# Mutating an antibody Fv against a Chloroflexota ABM domain protein

The target was an ABM domain-containing protein from a Chloroflexota bacterium, and the binder was an antibody Fv.

Target sequence: MTQPTAPVLLLTAWHLPRVRSMPRAFWLARRLDRDGRAAPGCVRMHRWISRRSVLLTSWWESRDAALAWRASSTFRELDERLRAIDGVEARVELRGGEDAES

Starting design: VH: QVQLVQSGAEVKKPGASVKVSCKASGYTFTSYYINWVRQAPGQGLEWMGWINPDSGNKNYAQKVQGRVTMTADTSTSTAYMDLRSLRSDDTAVYYCARSGLVYSGSDYEDMDVWGQGTTVTVSS VL: DIVMTQTPLSLSVTPGQPASISCKSSQSLYEGGLYAYLYWYLQKPGQPPQLLIYEVSKRFSGVPDRFSGSGSGTDFTLKISRVEAEDVGIYYCMQDLDTPLTFGQGTKVEIK

Predicted complex (target, then binder):
């Protein structure tokens, strides 16, 4: 049985209506980044900052690892606080990691 | 009152291990990371790593990678730092310090509460 | 690793006079040009460090207003407008932009 070796990409993005809300988003996203890098199965994580957006890009050994991180209490608590910022728009995408085996 | 209370001083020989405890009270233990910071005699502060007590996720400084294990017991609100294969240059005061995972309000404070320190002396 | 460089390493001050401590980082500590992860701690003799200043310029609860922080980019300053005997100790800047968390070498402040 062959095993897939391609990393799974998890994209998490928050867009804020106001620049003045960005320091709160930066702090929360920094915590997500730092904790996520230490999570089981994380290969790499990087946060990207634009004027009014934060993007977390992360690569995982498997789809199960990425989903476990997303379901963790740490992720949920920090994401909830990010989503509580007035007017924030949030998006989560999971790409790749589908097995080549049938 | 928020407190971090550490275990007592240790004297060890090279090659031994030490396990320092850090008991938290007065706050929600799982809402804060625990950092470990050490200070060799007459030297500055050196960050060793941190642990998320809720998830068990942790990150270690490169200098101690492979020799340190950080753990947390949420039932007793106690964090532990276990340093193995001790060397004379591990002689230091070891501190625990909390960093907020999620605060109410907009606080962006960091390492706002420290333990009293645990002196570890490594000598032959 | 982000290197934090403090100057001076030692400072002897007449009581009631001002003191100023510089901290320089090897890279900008700001995200988006808006928020910096720069902190100041005081370690009094025989005590653990205590938080004085967070986010460059914000005083922690209970810290007297004679302490102030400022800076931008890579250059940061802690000022004590009138040094008192209780201010004796070693002052550290610290960054938490990225791991490993790193401290400056410390600045020892003494009363002469």
């Amino acid at each position: 049985m062959t095993q897939p070796t391609a990393p799974v990409l998890l994209l998490t993005a928050w867009h804020l209506p106001r620049v003045r809300s960005m320091p709160r988003a930066f702090w929360l996203a920094r915590r997500l980044d730092r904790d996520g890098r230490a999570a089981p199965g994380c290969v790499r994580m990087h946060r990207w900052i634009s004027r009014r957006s934060v993007l977390l890009t992360s690569w995982w050994e498997s789809r199960d690892a990425a989903l476990a991180w997303r379901a963790s209490s740490t992720f949920r608590e920090l994401d909830e606080r990010l989503r509580a910022i007035d007017g924030v728009e949030a998006r989560v995408e999971l790409r790749g990691g589908e097995d080549a085996e049938s | 009152q928020v407190q971090l209370v550490q275990s007592g001083a240790e004297v060890k020989k090279p090659g031994a291990s030490v396990k320092v405890s850090c008991k938290a009270s007065g706050y929600t233990f799982t809402s804060y990371y625990i950092n470990w910071v050490r200070q060799a005699p007459g030297q500055g502060l050196e960050w060793m790593g941190w642990i998320n007590p809720d998830s068990g996720n942790k990150n270690y400084a490169q200098k101690v990678q492979g020799r340190v294990t950080m753990t947390a017991d949420t039932s007793t609100s106690t964090a532990y730092m276990d340093l193995r294969s001790l060397r004379s240059d591990d002689t230091a005061v070891y501190y625990c310090a909390r960093s907020g995972l999620v605060y109410s309000g907009s606080d962006y404070e960091d390492m706002d509460v420290w333990g009293q320190g645990t002196t570890v002396t490594v000598s032959s | 690793d982000i290197v934090m460089t403090q100057t001076p390493l030692s400072l002897s001050v007449t009581p009631g006079q001002p003191a100023s401590i510089s901290c320089k980082s090897s890279q900008s500590l700001y995200e988006g040009g808006l928020y910096a992860y720069l902190y100041w701690y005081l370690q009094k003799p025989g005590q653990p460090p205590q938080l004085l200043i967070y986010e460059v310029s914000k005083r922690f609860s209970g810290v007297p207003d004679r302490f102030s922080g400022s800076g931008s980019g890579t250059d940061f300053t802690l000022k004590i407008s009138r040094v008192e005997a209780e201010d004796v100790g070693i002052y550290y800047c610290m960054q938490d932009l990225d791991t490993p968390l790193t401290f400056g070498q410390g600045t020892k402040v003494e009363i002469k």

All structures here were computed rather than measured, and every effect on binding is a prediction. Numbering runs sequentially along each chain. Binder residues are marked heavy or light, and the rest belong to the target.

The starting design sat mainly on an arginine-rich helical stretch. Light CDR-L1 covered Val19, Met22, Pro23 and Phe26, while light Asp96 in CDR-L3 paired with Arg30, Arg31 and Arg34. Heavy Tyr33, Asn52 and Asn57 hydrogen-bonded to Asp35, and CDR-H3 reached from Arg24 and Trp27 to a neighboring helix bearing Glu77, Leu78 and Arg81.

## Round 1: heavy Tyr103Leu / light Tyr39Phe

Heavy Tyr103, in CDR-H3, had rested on Trp27, while light Tyr39 only grazed Arg30. The pair ranked better and became the running best.

Heavy Leu103 lay against Glu77, light Phe39 made no lasting contact, and light Tyr37 picked up Trp27. Both mutations removed a hydroxyl, which may have eased packing, but neither could be credited separately.

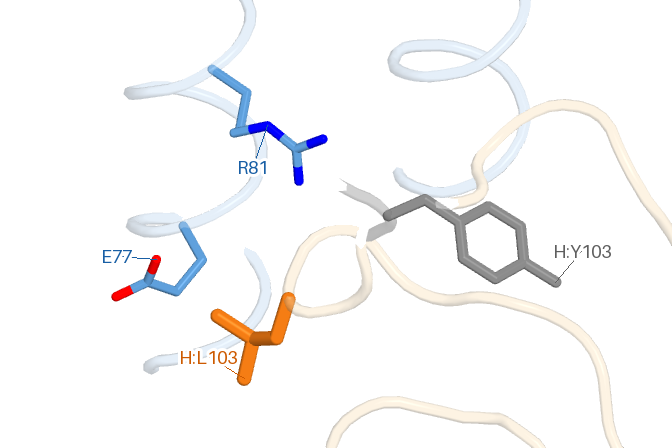
Heavy Tyr103Leu near Glu77 and Arg81, with the old binder laid onto the new pose, the old side chain gray, the new one orange and target residues blue. Throughout, dashed lines are the polar contacts of just the one model drawn; only those that persist from model to model count as bonds in the text.

## Round 2: heavy Tyr33Leu/Leu103Gly

Heavy Tyr33, in CDR-H1, had leaned on Arg31 and hydrogen-bonded to its backbone and to Asp35. Heavy Leu103 had touched Glu77. The calculation strongly disfavored the pair.

No reliable pose emerged. Leucine cannot replace tyrosine's hydrogen bonds, and glycine may have loosened CDR-H3, so either could have been responsible.

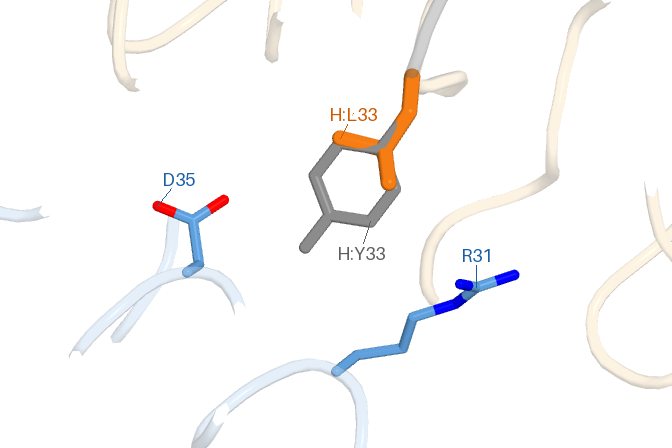
Heavy Tyr33Leu near Arg31 and Asp35, with the variant laid onto the earlier design's pose.

## Round 3: heavy Asp107Glu/Tyr108Phe

In CDR-H3, heavy Asp107 had formed a salt bridge with Arg81, and heavy Tyr108 had lain against Trp27. The ranking was essentially unchanged, and the running best stayed.

Heavy Glu107 lost the bridge, while heavy Phe108 covered Pro23, Arg24 and Trp27. The bridge and the hydroxyl seemed dispensable, unless a gain had offset a loss.

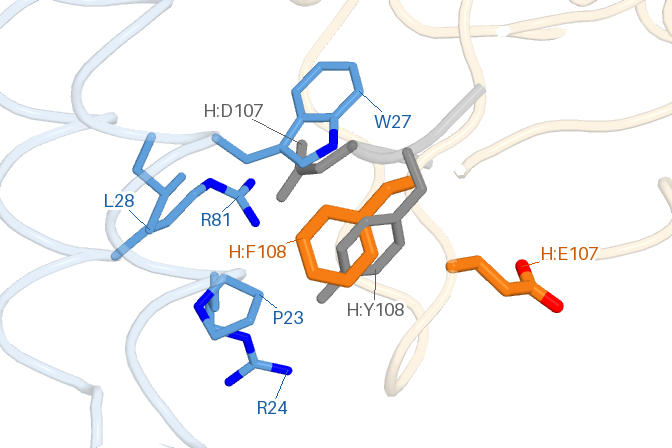
Heavy Tyr108Phe/Asp107Glu with Pro23, Arg24, Trp27, Leu28 and Arg81.

## Round 4: heavy Tyr108Ser / light Asp98Gly

Heavy Tyr108 had its ring on Trp27, and light Asp98, in CDR-L3, had paired with Arg37. These mutations were predicted to destabilize the complex severely.

The variant could not be placed with confidence. Since phenylalanine had been tolerated at heavy 108, losing the ring was a plausible cause, but so was losing the acid at light 98.

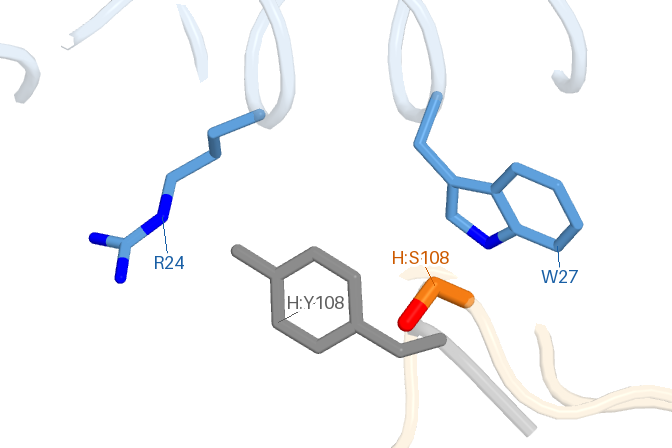
Heavy Tyr108Ser beside Arg24 and Trp27.

## Round 5: light Glu31Asp

Light Glu31, in CDR-L1, had packed against Phe26 and formed a salt bridge with Arg47 on a strand. The variant ranked far worse.

Its pose was too uncertain to read. Aspartate keeps the charge but is one methylene shorter, so reach probably mattered for spanning Phe26 and meeting Arg47.

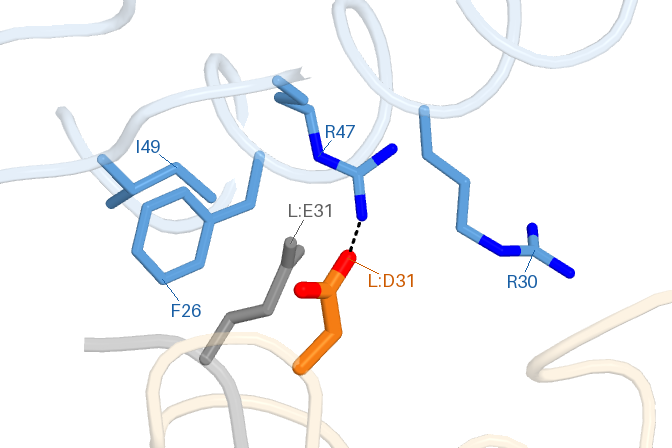
Light Glu31Asp among Phe26, Arg30, Arg47 and Ile49.

## Round 6: heavy Asn57Val/Val102Ile

Heavy Asn57, in CDR-H2, had hydrogen-bonded to the side chain and backbone of Asp35 and touched Ala38. Heavy Val102 had nestled against Glu77, Leu78 and Arg81, its backbone bonding to Arg81. The pair was heavily disfavored by the calculation.

No dependable pose resulted. Valine lacks the amide that held Asp35, and isoleucine may have crowded the neighboring helix, but the effects were not separated.

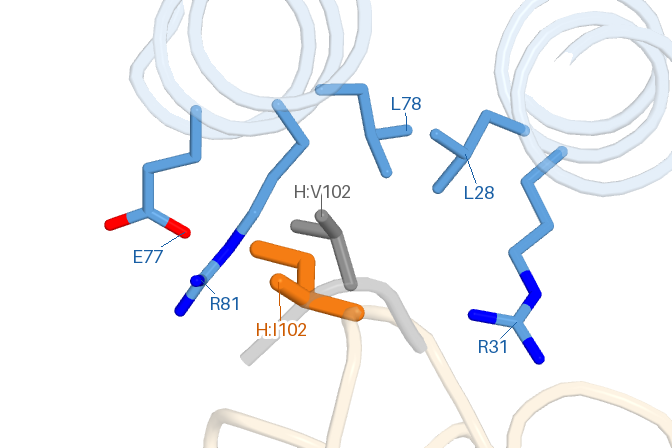
Heavy Val102Ile among Leu28, Arg31, Glu77, Leu78 and Arg81.

## Round 7: heavy Ser104Asn/Asp110Ile

In CDR-H3, heavy Ser104 had only brushed Arg81, and heavy Asp110 was marginally in touch with Arg31. Together the mutations ranked worse.

Neither new residue held a contact. Heavy Tyr33 and Asp54 gained interactions, but the backbone bond from heavy Gly100 to Arg31 disappeared, as did heavy Val102's contact with Glu77. Removing an acid near Arg31 may have unsettled the loop.

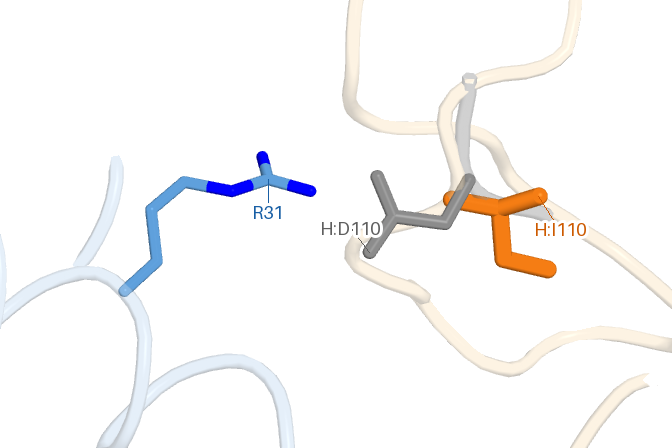
Heavy Asp110Ile beside Arg31.

## Round 8: light Leu34Phe/Thr99Asp

Light Leu34, in CDR-L1, had touched Val19 and Phe26, and light Thr99, in CDR-L3, had rested on Arg34. The pair was predicted to stabilize the complex greatly and became the running best.

Light Phe34 added Pro23 to its contacts, and light Asp99 formed salt bridges with Arg30 and Arg34. A broader ring on a nonpolar patch and an acid between arginines both made chemical sense, though their shares were unknown.

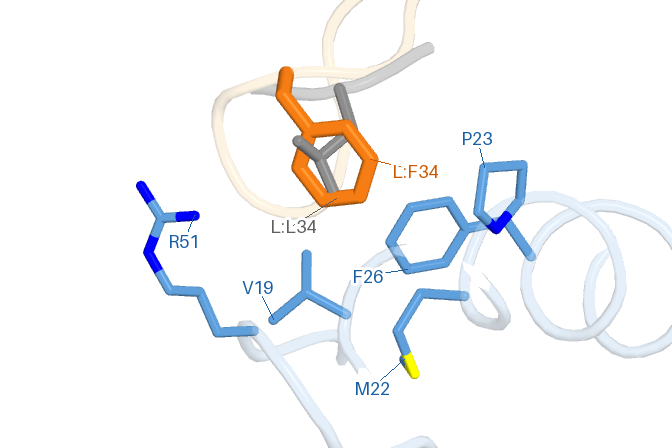
Light Leu34Phe among Val19, Met22, Pro23, Phe26 and Arg51.

## Round 9: light Phe34Tyr/Asp96Glu

Light Phe34 had covered Val19, Pro23 and Phe26. Light Asp96 had touched Trp27 and paired with Arg30 and Arg34. The calculation disfavored the changes.

Light Tyr34 hydrogen-bonded to the Arg51 backbone but left Pro23, and light Glu96 lost the salt bridge to Arg30. The new bond apparently did not repay these losses.

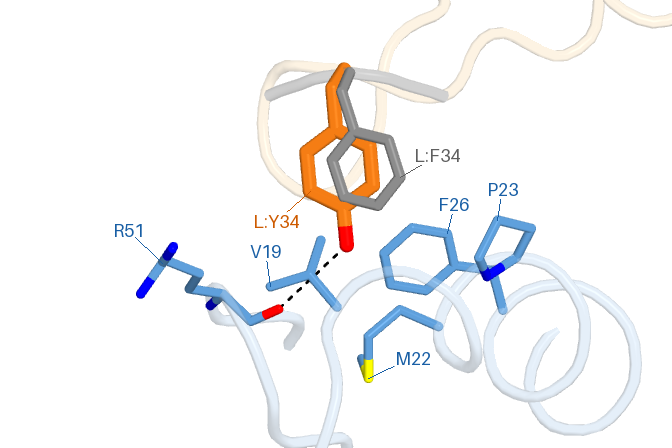
Light Phe34Tyr among Val19, Met22, Pro23, Phe26 and Arg51.

## Round 10: light Phe39Gln/Asp99Gly

In the running best, light Phe39 had settled against Trp27, and light Asp99 bridged Arg30 and Arg34. The variant ranked much worse.

It yielded no trustworthy pose. An aromatic contact and an acid had been removed together, and either loss might have undermined the interface.

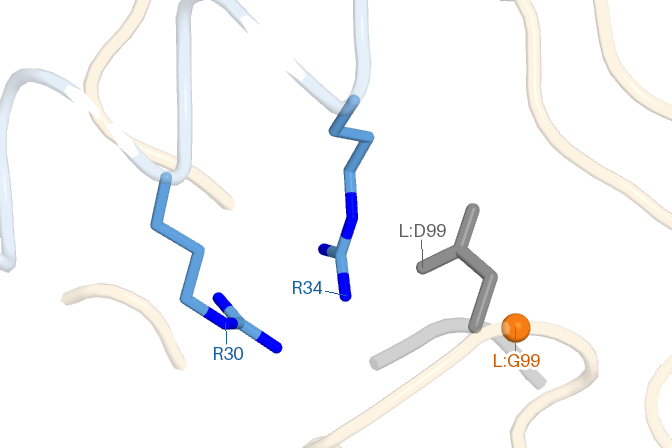
Light Asp99Gly beside Arg30 and Arg34.

## Round 11: heavy Val102Ala / light Asp98Glu

Heavy Val102 had touched Glu77 and Arg81. Light Asp98 had paired with Arg47 while lying near the like-charged Asp33. The calculation showed no clear preference, so the running best was kept.

Heavy Ala102 still reached Glu77, Leu78 and Arg81, suggesting that a small side chain sufficed. Light Glu98 only skimmed Arg30, perhaps giving up an attraction and a repulsion that roughly cancelled.

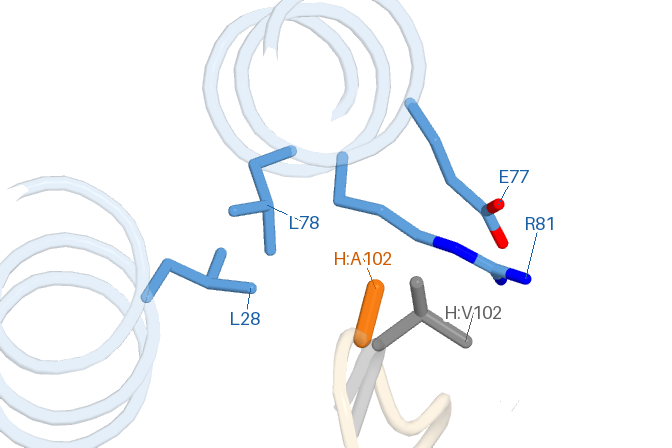
Heavy Val102Ala among Leu28, Glu77, Leu78 and Arg81.

## Round 12: light Phe39Ser/Asp99Trp

Light Phe39 had contacted Trp27, and light Asp99 had engaged Arg30 and Arg34. A large destabilization of the complex was predicted.

The pose could not be resolved. Tryptophan put neutral bulk where an acid had met the arginines, and serine may have left a gap beside Trp27.

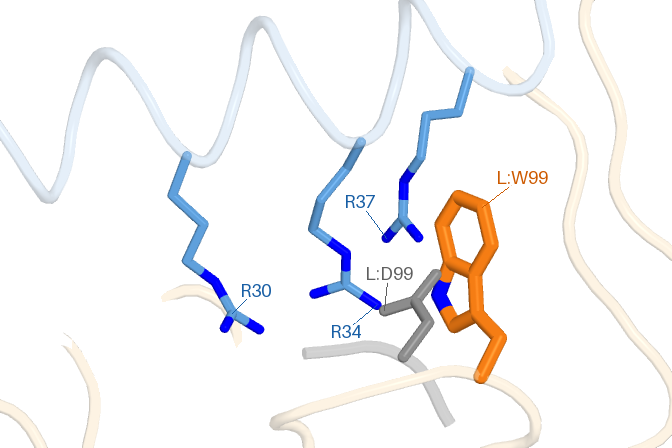
Light Asp99Trp near Arg30, Arg34 and Arg37.

## Round 13: heavy Gly105Ser / light Asp99Leu

Heavy Gly105, in CDR-H3, had hydrogen-bonded through its backbone to Arg24, and light Asp99 had held Arg30 and Arg34. This combination ranked far below the running best.

Heavy Ser105 scarcely reached Arg24, and light Leu99 merely leaned on Arg34. New backbone bonds from light Asp96 and Leu97 to Arg34 apparently could not replace the lost polar interactions.

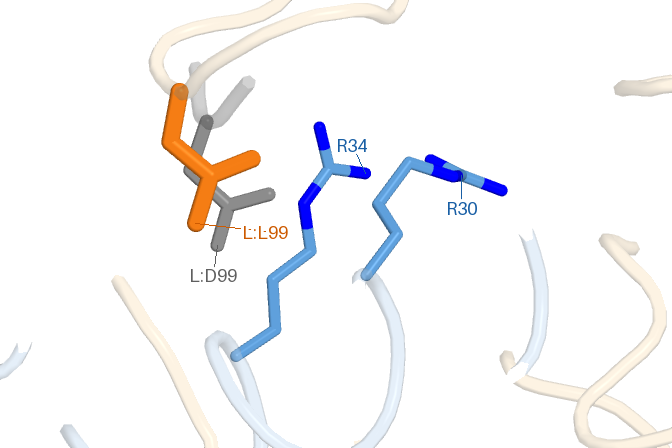
Light Asp99Leu beside Arg30 and Arg34.

## Round 14: light Tyr35Phe

Light Tyr35, in CDR-L1, had lain against Pro23, Phe26 and Trp27, also hydrogen-bonding to Trp27. The calculation favored the mutation, and it was carried into the running best.

Light Phe35 kept Pro23 and Phe26 but released Trp27. Heavy Leu101 gained Arg31, and light Tyr37 regained Arg30. The hydroxyl may have cost more to bury than its bond returned, although the contacts alone did not explain the gain.

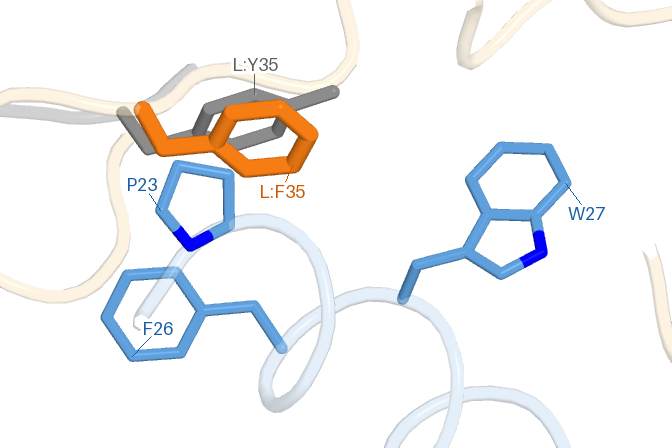
Light Tyr35Phe beside Pro23, Phe26 and Trp27.

## Round 15: heavy Gly105Tyr / light Asp99Glu

The heavy Gly105 backbone had bonded to Arg24, and light Asp99 had paired with Arg30 and Arg34. The mutations were predicted to destabilize the complex.

Light Glu99 preserved the salt bridges, but heavy Tyr105 lost Arg24, as serine largely had. The loop may have needed glycine's flexibility, though the longer acid could also have carried a cost.

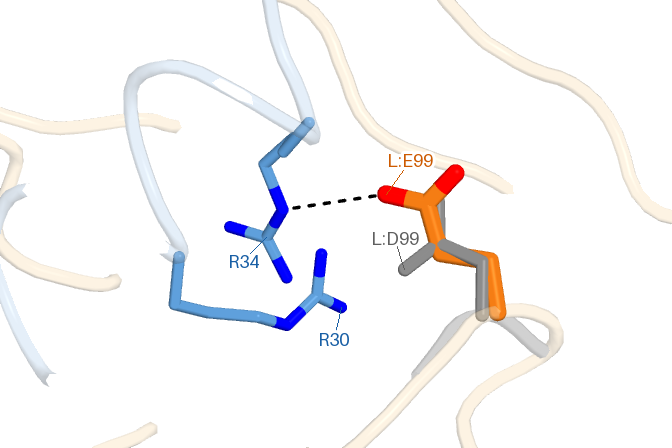
Light Asp99Glu beside Arg30 and Arg34.

## Round 16: light Asp99Gln

Light Asp99, the partner of Arg30 and Arg34, was changed on its own. The calculation was strongly against the mutation.

Light Gln99 touched Arg34 without forming salt bridges, and backbone bonds from heavy Gly105 to Arg24 and from light Leu97 to Arg30 vanished. Charge was the likely requirement, consistent with the milder setback of the variant carrying glutamate.

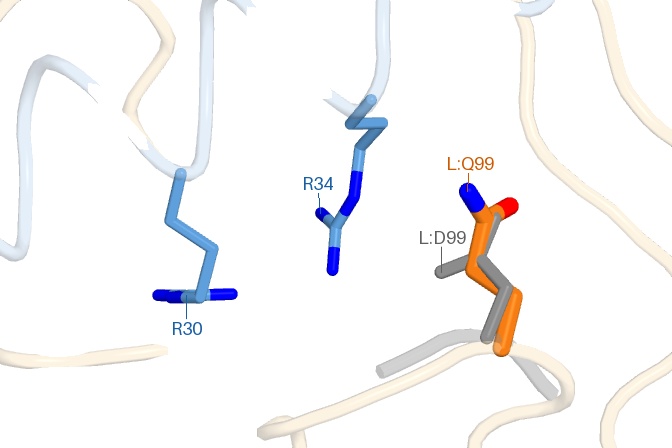
Light Asp99Gln beside Arg30 and Arg34.

## Round 17: heavy Ser104Asn / light Phe35Gly

Heavy Ser104 had only glanced off Arg24, whereas light Phe35 had covered Pro23 and Phe26. The pair ranked far worse.

Heavy Asn104 brushed Arg81, light Gly35 held nothing, and light Glu31 slipped off Phe26. Uncovering the nonpolar patch was a likely cause, but heavy Asn104 had appeared in an earlier disfavored pair and could have contributed.

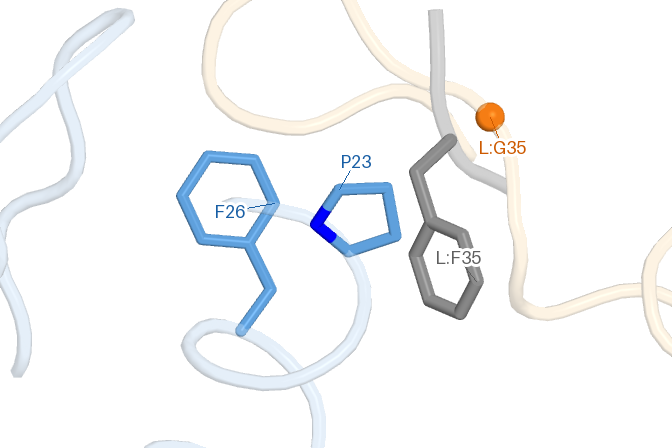
Light Phe35Gly beside Pro23 and Phe26.

## The final design

The overall best came from round 14 and carried heavy Tyr103Leu with light Leu34Phe/Tyr35Phe/Tyr39Phe/Thr99Asp. It ranked far better than the start, with a confidently predicted interface.

Final design: VH: QVQLVQSGAEVKKPGASVKVSCKASGYTFTSYYINWVRQAPGQGLEWMGWINPDSGNKNYAQKVQGRVTMTADTSTSTAYMDLRSLRSDDTAVYYCARSGLVLSGSDYEDMDVWGQGTTVTVSS VL: DIVMTQTPLSLSVTPGQPASISCKSSQSLYEGGFFAYLFWYLQKPGQPPQLLIYEVSKRFSGVPDRFSGSGSGTDFTLKISRVEAEDVGIYYCMQDLDDPLTFGQGTKVEIK

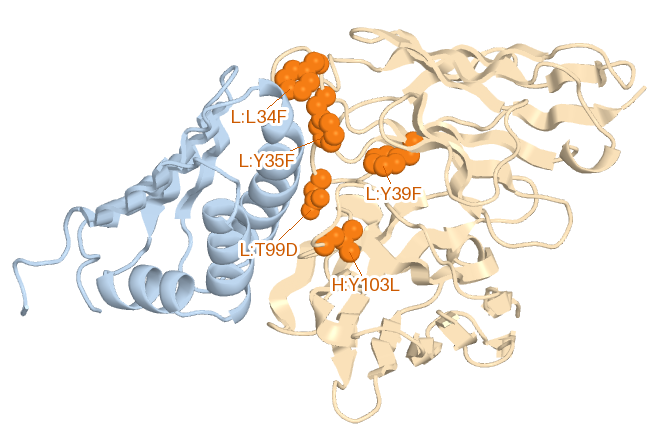
The whole final complex, with the target pale blue, the binder pale orange and side chains that differ from the start as orange spheres.

## What the predictions favor

Against the target's arginines, the predictions favored well-placed acids: aspartate at light 96 and 99 for Arg30, Arg31 and Arg34, and glutamate at light 31 for Arg47. Single mutations argued against neutralizing light 99 or shortening light 31.

Over Val19, Pro23 and Phe26, they favored phenylalanine at light 34 and 35, where designs carrying tyrosine ranked lower despite its hydrogen bond. Near Trp27, the better designs had leucine at heavy 103, phenylalanine at light 39 and an aromatic ring at heavy 108.

Evidence from paired mutations was less certain, but it supported keeping heavy Tyr33 and Asn57 as hydrogen-bond partners for Asp35, glycine at heavy 105 beside Arg24, and a small nonpolar residue at heavy 102. The changes to avoid were those that stripped rings from the nonpolar patch, removed acids facing the central arginines, or replaced Asp35's polar partners with hydrocarbon side chains.